# Designing a minibinder against ribonuclease VapC

The target is ribonuclease VapC from Verrucomicrobiota.

Target sequence: MIYFDSAYIAKFYLTEPDSARVKALAEAEGQVCCSIVGRVEVAQVFHRKFREDQVNREEARALFDQFDADCAAGLWTWLPLTHELAIEAAGAFRGLAPELALRTADAIHLASAKQHGLRAVFTNDSRMLAAAGAFKLGGKSI

Starting minibinder: MTAEEKLEQLFRNFEKSLYIRELAFERAGGDTAKAEQVGDDVYASFRFYLRKAIQIIEEDARQ

Computed backbone of the complex, before any changes:
Amino acid sequence: MIYFDSAYIAKFYLTEPDSARVKALAEAEGQVCCSIVGRVEVAQVFHRKFREDQVNREEARALFDQFDADCAAGLWTWLPLTHELAIEAAGAFRGLAPELALRTADAIHLASAKQHGLRAVFTNDSRMLAAAGAFKLGGKSI
Amino acid sequence: MTAEEKLEQLFRNFEKSLYIRELAFERAGGDTAKAEQVGDDVYASFRFYLRKAIQIIEEDARQ
Repeated sequence: MIYFDSAYIAKFYLTEPDSARVKALAEAEGQVCCSIVGRVEVAQVFHRKFREDQVNREEARALFDQFDADCAAGLWTWLPLTHELAIEAAGAFRGLAPELALRTADAIHLASAKQHGLRAVFTNDSRMLAAAGAFKLGGKSI
Repeated sequence: MTAEEKLEQLFRNFEKSLYIRELAFERAGGDTAKAEQVGDDVYASFRFYLRKAIQIIEEDARQ
């Protein structure tokens, strides 16, 4: 099982230069997990692409529909956002180095990966990569 | 859902992904590099969906 952030999951639906490599990694690992907050973030990515005219209305509808269908088919393992997880994510900021500009959703991703025994988080986000060690995780990019 | 129903859902999901890729190909507008990228993306999607189908079959066989 491998942990992807929402941007890595979104690459399954958007044809980006690294999409094929991300999919090959997921295929090799066989099961991809992400915090349930990432399900919301993927939808936000599709909406942003539409707002920025990178996809038209028909394309945006197709992205939302395919993503919803994949979720219903169990393609993604969504990890729950529990009260206990929120407490751990919030607590991580107490000792976080001041130069680390970790956002709320980023902390939820890192805490979620840690709670479920993942050793790494796959992301291109520099904030998550820099902060992964504070959660006893490896931050990885491909 | 039964294994057969799960497999049918995955097949239809893969078919939907081809529609999205057709739209992306049209948007490429003759750009050869973008068209190749779409093709590589489709192949990688096919492999991932196939892996999921195999897992459904294997899980069903264990029950």

All structures and binding effects described here are inferred by computation, not observed in experiments.

## p.Arg21Lys and p.Asp41Ala

Binder Arg21, in the first helix, hydrogen-bonds to the backbone of target Phe12 and Tyr13. Binder Asp41, in the second, hydrogen-bonds to target Thr15 and forms a salt bridge with Lys23.

The variant is a predicted loss against the starting design, with no reliable binding mode. Alanine cannot make aspartate's polar contacts, a plausible cost, though either substitution could be responsible.

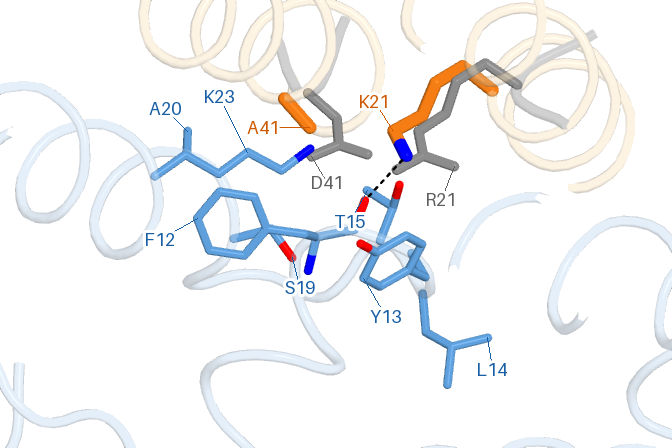
Substitutions p.Arg21Lys and p.Asp41Ala near target Phe12, Tyr13, Thr15 and Lys23, with old side chains gray, new ones orange and target residues blue. Only one of the repeated predictions is pictured each time, with dashes for its possible hydrogen bonds; the description keeps to bonds found in a majority of the models.

## p.Asn13Lys, p.Ala24Thr and p.Ala44Lys

Binder Asn13 hydrogen-bonds to target Asp70 and the Ala69 backbone. Binder Ala24 grazes target Thr15, while binder Ala44 rests on target Ala20 and Lys23.

This combination scores far below the running best, and its placement is uncertain. Long lysines may crowd these close contacts, and the one at binder position 44 could also repel target Lys23.

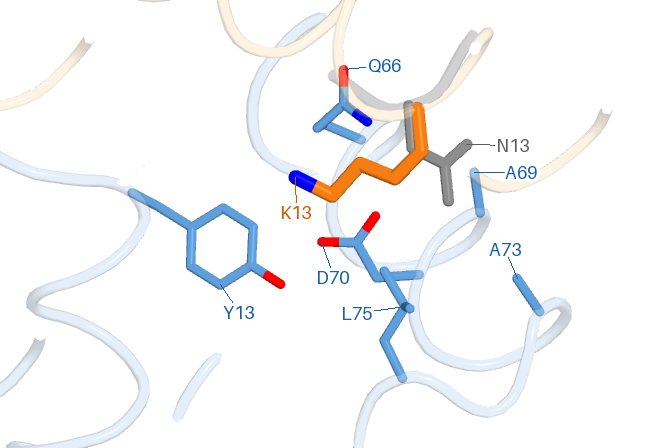
Substitution p.Asn13Lys beside target Gln66, Ala69 and Asp70.

## p.Leu23Glu, p.Gln37Leu and p.Ala44Gly

Binder Leu23 lies against target Glu59, binder Gln37 against target Thr15, and binder Ala44 against target Ala20 and Lys23.

The result is a poorer predicted binder that finds no dependable position. Possible reasons include a negative charge brought close to target Glu59 and a glycine that removes packing and loosens its helix.

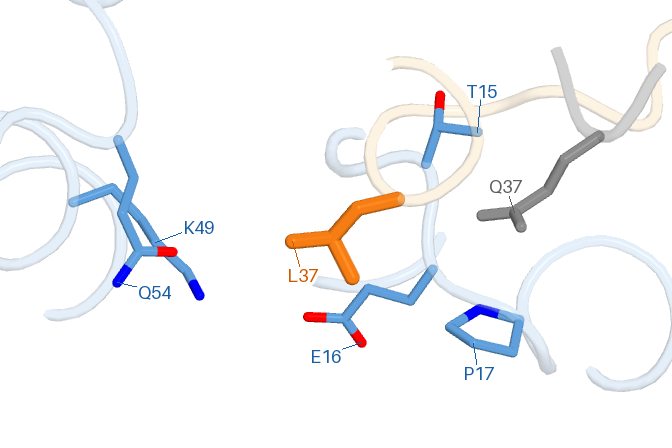
Substitution p.Gln37Leu, overlaid on the earlier design's pose, near target Thr15, Glu16 and Pro17.

## p.Gln37Lys and p.Phe48Val

Binder Gln37 meets the target's loop at Thr15. The ring of binder Phe48 lies among target Phe12, Ala26, Glu27 and Leu75.

Predicted binding is essentially unchanged, so the starting design stays. Binder Lys37 only brushes target Glu16 and Pro17, while binder Val48 contacts target Phe12, Lys23 and Glu27. New backbone hydrogen bonds, from binder Arg51 to target Ala28 and binder Lys52 to target Gly74, may offset the lost packing.

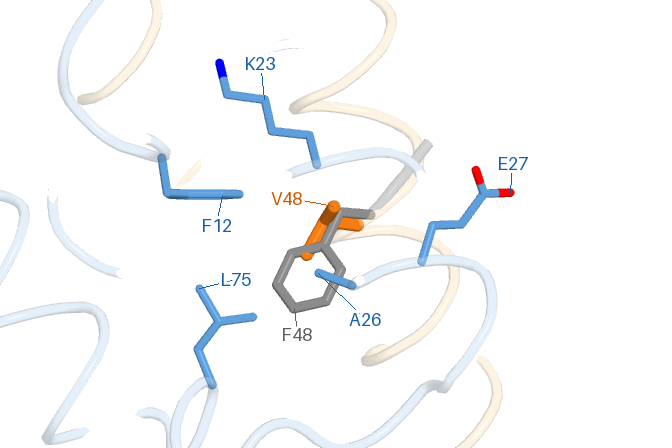
Substitution p.Phe48Val among target Phe12, Lys23, Ala26, Glu27 and Leu75.

## p.Tyr19Lys and p.Arg27Leu

Binder Tyr19 hydrogen-bonds to target Glu58 and leans on Ala62. Binder Arg27 forms a salt bridge with target Glu59 and a hydrogen bond to the Gln54 backbone.

Together the substitutions give a predicted loss. Neither new side chain keeps a lasting contact with the target. Leucine has no charge to offer target Glu59, so the missing salt bridge is a likely contributor.

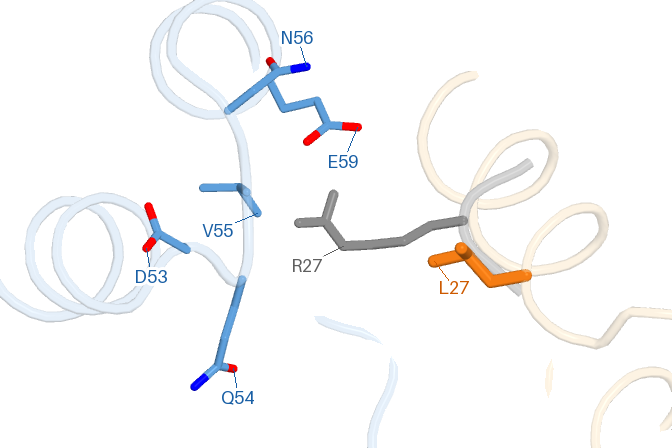
Substitution p.Arg27Leu near target Gln54 and Glu59.

## p.Tyr19Leu and p.Ala44Ile

Here the residues replaced are binder Tyr19, which contacts target Glu58 and Ala62, and binder Ala44, which contacts target Ala20 and Lys23.

The variant scores below the running best. Binder Leu19 loses the hydrogen bond and scarcely reaches target Ala62. Binder Ile44 keeps alanine's partners and adds none, so its bulk may bring little benefit. Nearby, binder Asp41 stops packing against target Thr15.

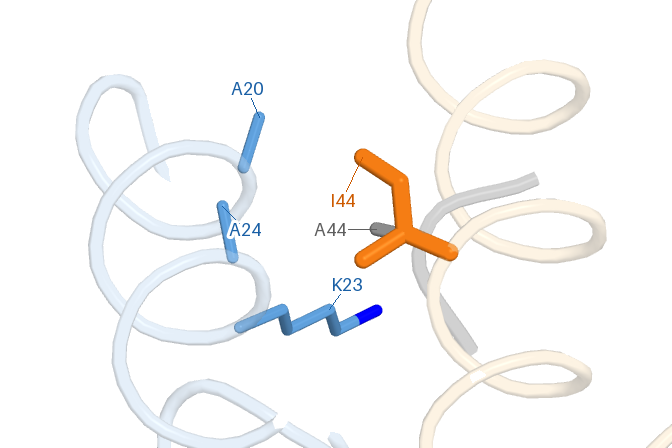
Substitution p.Ala44Ile facing target Ala20, Lys23 and Ala24.

## p.Phe48Val and p.Arg51Gln

Binder Phe48 covers target Phe12, Ala26, Glu27 and Leu75. A helical turn later, binder Arg51 lies over target Glu27 and Gly30, hydrogen-bonding to the Glu27 backbone.

The variant scores level with the running best and is not kept. Binder Val48 contacts target Phe12 and Lys23, and binder Gln51 only skims the target. With valine tolerated in both pairings, an aromatic ring seems dispensable at binder position 48.

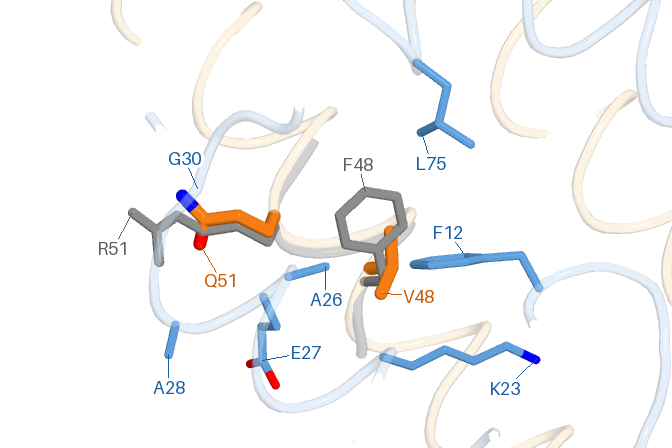
Substitutions p.Phe48Val and p.Arg51Gln near target Phe12, Lys23, Glu27 and Gly30.

## p.Tyr19Glu, p.Arg27Lys and p.Gln37Met

Binder Tyr19 hydrogen-bonds to target Glu58, binder Arg27 engages target Gln54 and Glu59, and binder Gln37 rests on target Thr15.

This is a predicted gain, and all three substitutions enter the running best. Binder Lys27 preserves the salt bridge to target Glu59, binder Met37 reaches target Pro17 as well as Thr15, and binder Glu19 has no persistent partner. Flexible, nonpolar methionine may suit the proline ring, although its share cannot be separated. Evidently the tyrosine's hydrogen bond is not essential.

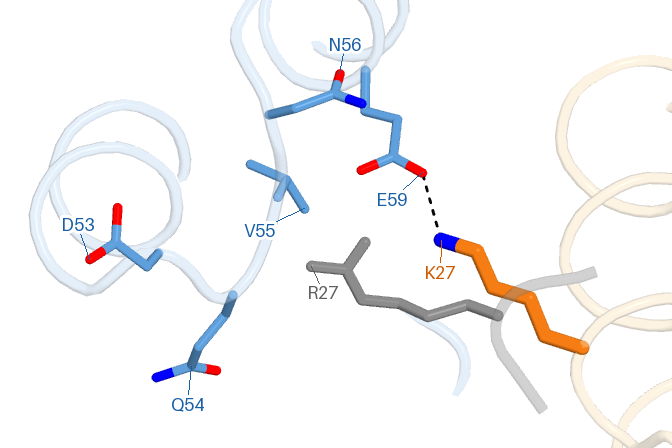
Substitution p.Arg27Lys near target Gln54 and Glu59.

## p.Arg21Leu and p.Ala44Gly

Binder Arg21 now hydrogen-bonds to the backbone of target Phe12, close to the like-charged Lys23. Binder Ala44 still sits on target Ala20 and Lys23.

A predicted loss follows. Binder Leu21 makes only glancing contact with target Thr15, as does binder Gly44 with target Lys23. Removing the charge repulsion apparently fails to repay the lost hydrogen bond and methyl packing.

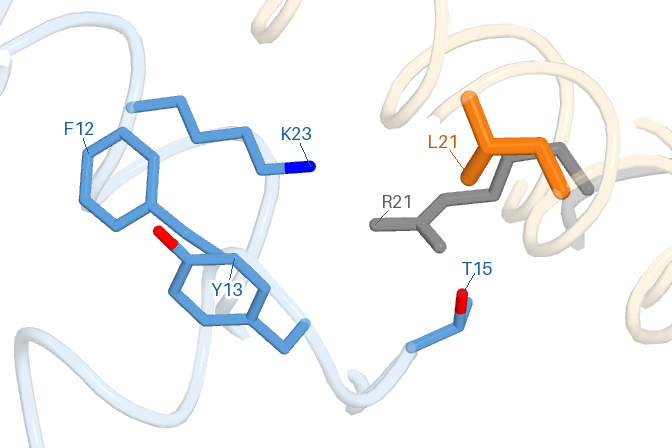
Substitution p.Arg21Leu near target Phe12, Tyr13, Thr15 and Lys23.

## p.Val38Ser and p.Asp41Tyr

Binder Val38 lightly touches target Thr15. Binder Asp41 links that threonine and target Lys23 through a hydrogen bond and a salt bridge.

The variant is a much poorer predicted binder, without a trustworthy pose. Tyrosine removes the charge, as alanine did, and adds a ring that may not fit. The serine could also contribute.

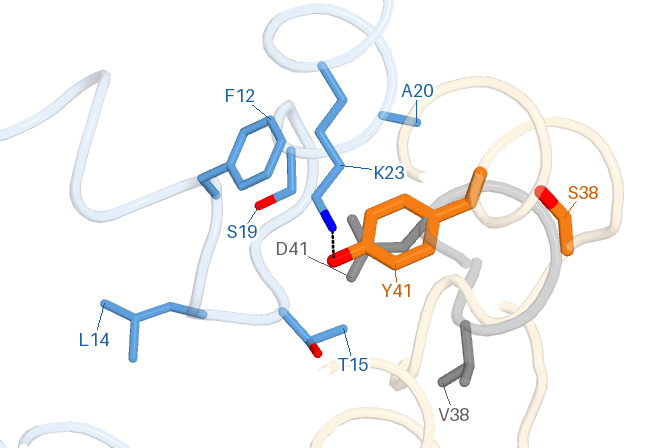
Substitutions p.Asp41Tyr and p.Val38Ser near target Thr15, Ala20 and Lys23.

## p.Asn13Tyr and p.Arg47Val

In the running best, binder Asn13 hydrogen-bonds with target Gln66, Ala69 and Asp70. Binder Arg47 forms a salt bridge with target Glu27.

The predicted loss is large, and the model cannot place the binder reliably. Tyrosine may be too big to sit against the target's helix, while valine cannot pair with glutamate's charge.

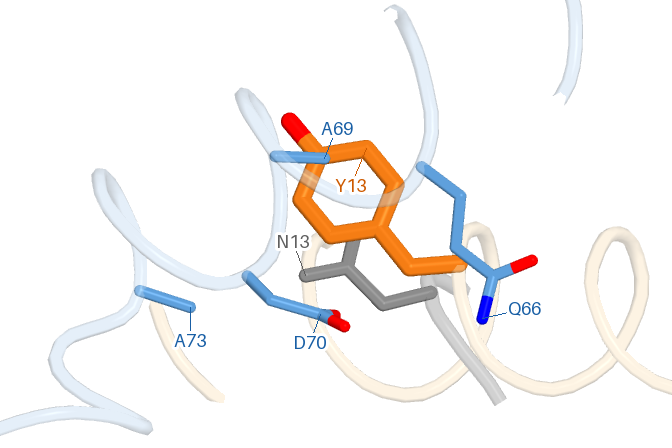
Substitution p.Asn13Tyr facing target Gln66, Ala69, Asp70 and Ala73.

## p.Asn13Ala and p.Lys52Gln

Binder Asn13 makes its hydrogen bonds around target Ala69 and Asp70, and binder Lys52 lies along target Leu75.

The pair scores above the running best and is carried forward. Binder Ala13 simply packs against target Ala69, and neighboring binder Lys16 now does too. Binder Gln52 keeps target Leu75 and adds a hydrogen bond to the Gly30 backbone. Small size may matter more than hydrogen bonding at binder position 13, though the glutamine could account for the gain.

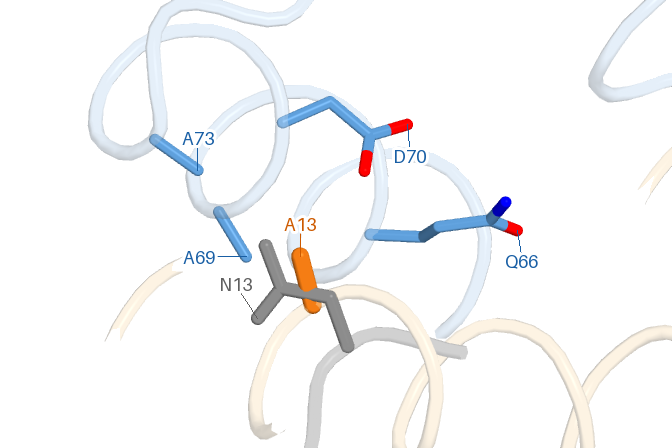
Substitution p.Asn13Ala facing target Gln66, Ala69, Asp70 and Ala73.

## p.Ala13Glu and p.Ile20Ala

Binder Ala13 touches target Ala69. Binder Ile20 nestles among target Ala62, Leu63 and Gln66 on the same helix.

This variant falls far below the running best, with no convincing arrangement of the complex. Glutamate would bring bulk and a like charge toward target Asp70, while alanine would probably leave much of isoleucine's hydrophobic seat empty.

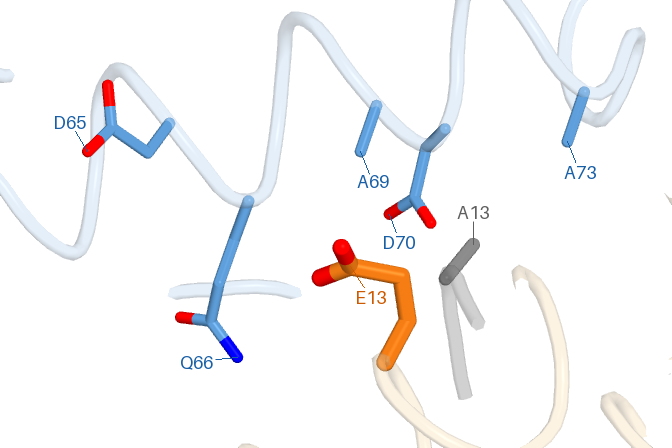
Substitution p.Ala13Glu near target Asp65, Ala69 and Asp70.

## p.Phe14Tyr

Binder Phe14, in the first helix, has no stable contact with the target. The substitution adds just a hydroxyl group.

The variant is a better predicted binder and becomes the running best. Binder Tyr14 also stays clear of the target, although binder Lys16 gains packing against target Asp65. The gain belongs to this substitution alone, but its own contacts do not explain it.

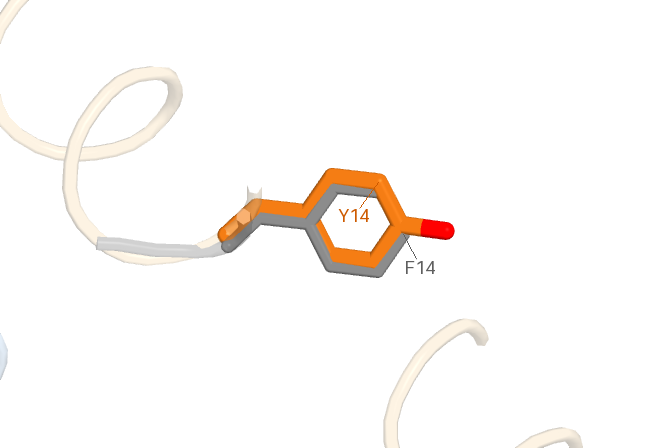
Substitution p.Phe14Tyr, with no target residue near enough to draw.

## p.Ala13Leu and p.Val38Ser

Binder Ala13 sits against target Ala69 and makes a backbone hydrogen bond with Gln66. Binder Val38 is at the fringe of target Thr15.

The outcome is a large predicted loss, with the pose unresolved. Leucine joins lysine, tyrosine and glutamate in suggesting limited room at binder position 13. However, both variants carrying binder Ser38 score very poorly, so serine remains a suspect.

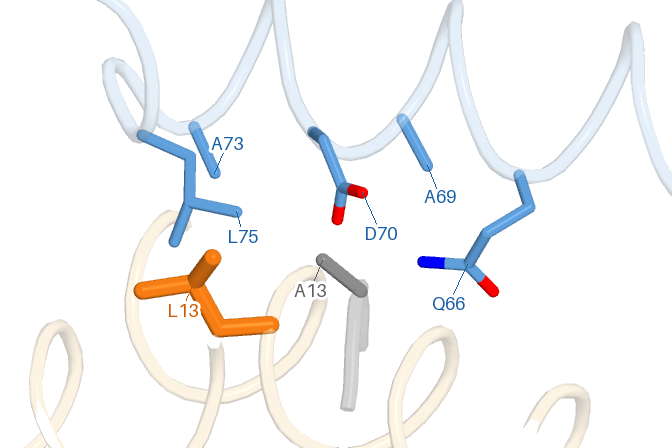
Substitution p.Ala13Leu, overlaid on the earlier design's pose, near target Gln66, Ala69 and Asp70.

## p.Ile20Val and p.Leu23Phe

Binder Ile20 contacts target Ala62, Leu63 and Gln66, and binder Leu23 contacts target Glu59.

These substitutions yield a predicted gain and are both kept. Binder Val20 retains all of isoleucine's partners, while binder Phe23 spreads across target Glu58, Glu59 and Ala62. The broad ring plausibly covers the nonpolar stems of the glutamates, and the smaller valine may make room for it.

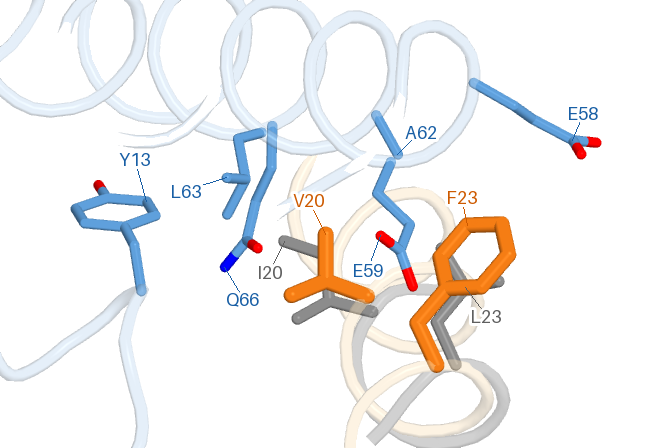
Substitutions p.Ile20Val and p.Leu23Phe against target Glu58, Glu59, Ala62, Leu63 and Gln66.

## The final design

The last variant is the overall best, scoring far above the start with a confidently predicted interface. It carries p.Asn13Ala, p.Phe14Tyr, p.Tyr19Glu, p.Ile20Val, p.Leu23Phe, p.Arg27Lys, p.Gln37Met and p.Lys52Gln.

Final sequence: MTAEEKLEQLFRAYEKSLEVREFAFEKAGGDTAKAEMVGDDVYASFRFYLRQAIQIIEEDARQ

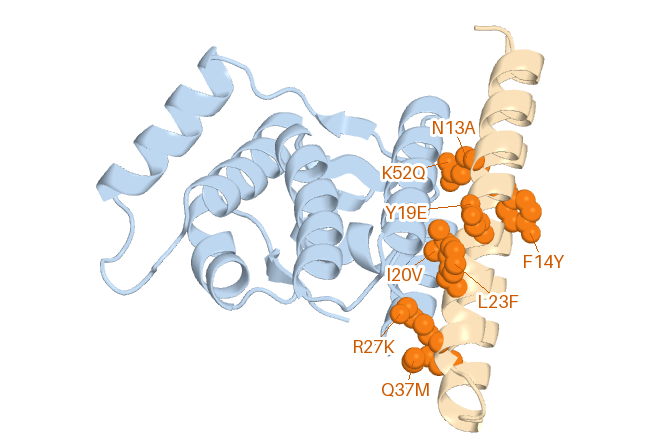
The final complex, with the target pale blue, the binder pale orange and side chains that differ from the start as orange spheres.

## What this target wants from a binder

Most substitutions came in groups, so these preferences are inferences. On the binder's first helix, the predictions favor a small residue at 13 against target Ala69, a branched hydrophobic one at 20 against target Leu63, an aromatic ring at 23, and a positive charge at 27 for target Glu59. They also favor tyrosine at binder position 14. Binder Glu19 pairs with target Arg61 in the final model, despite the nearby Glu58.

On the binder's second helix, they favor methionine at 37 by target Pro17, aspartate at 41 for target Thr15 and Lys23, alanine at 44, and arginine at 47 for target Glu27. Binder position 48 accepts phenylalanine or valine against target Phe12. Binder Tyr49, never varied, hydrogen-bonds to target Gln66 and Asp70, and binder Gln52 reaches the backbone of target Gly30.

The predictions disfavor variants with larger side chains at binder position 13, alanine at 20, glutamate at 23, serine at 38, or replacements for binder Arg21 or Ala44. They likewise argue against removing the charges that face target Lys23, Glu27 and Glu59.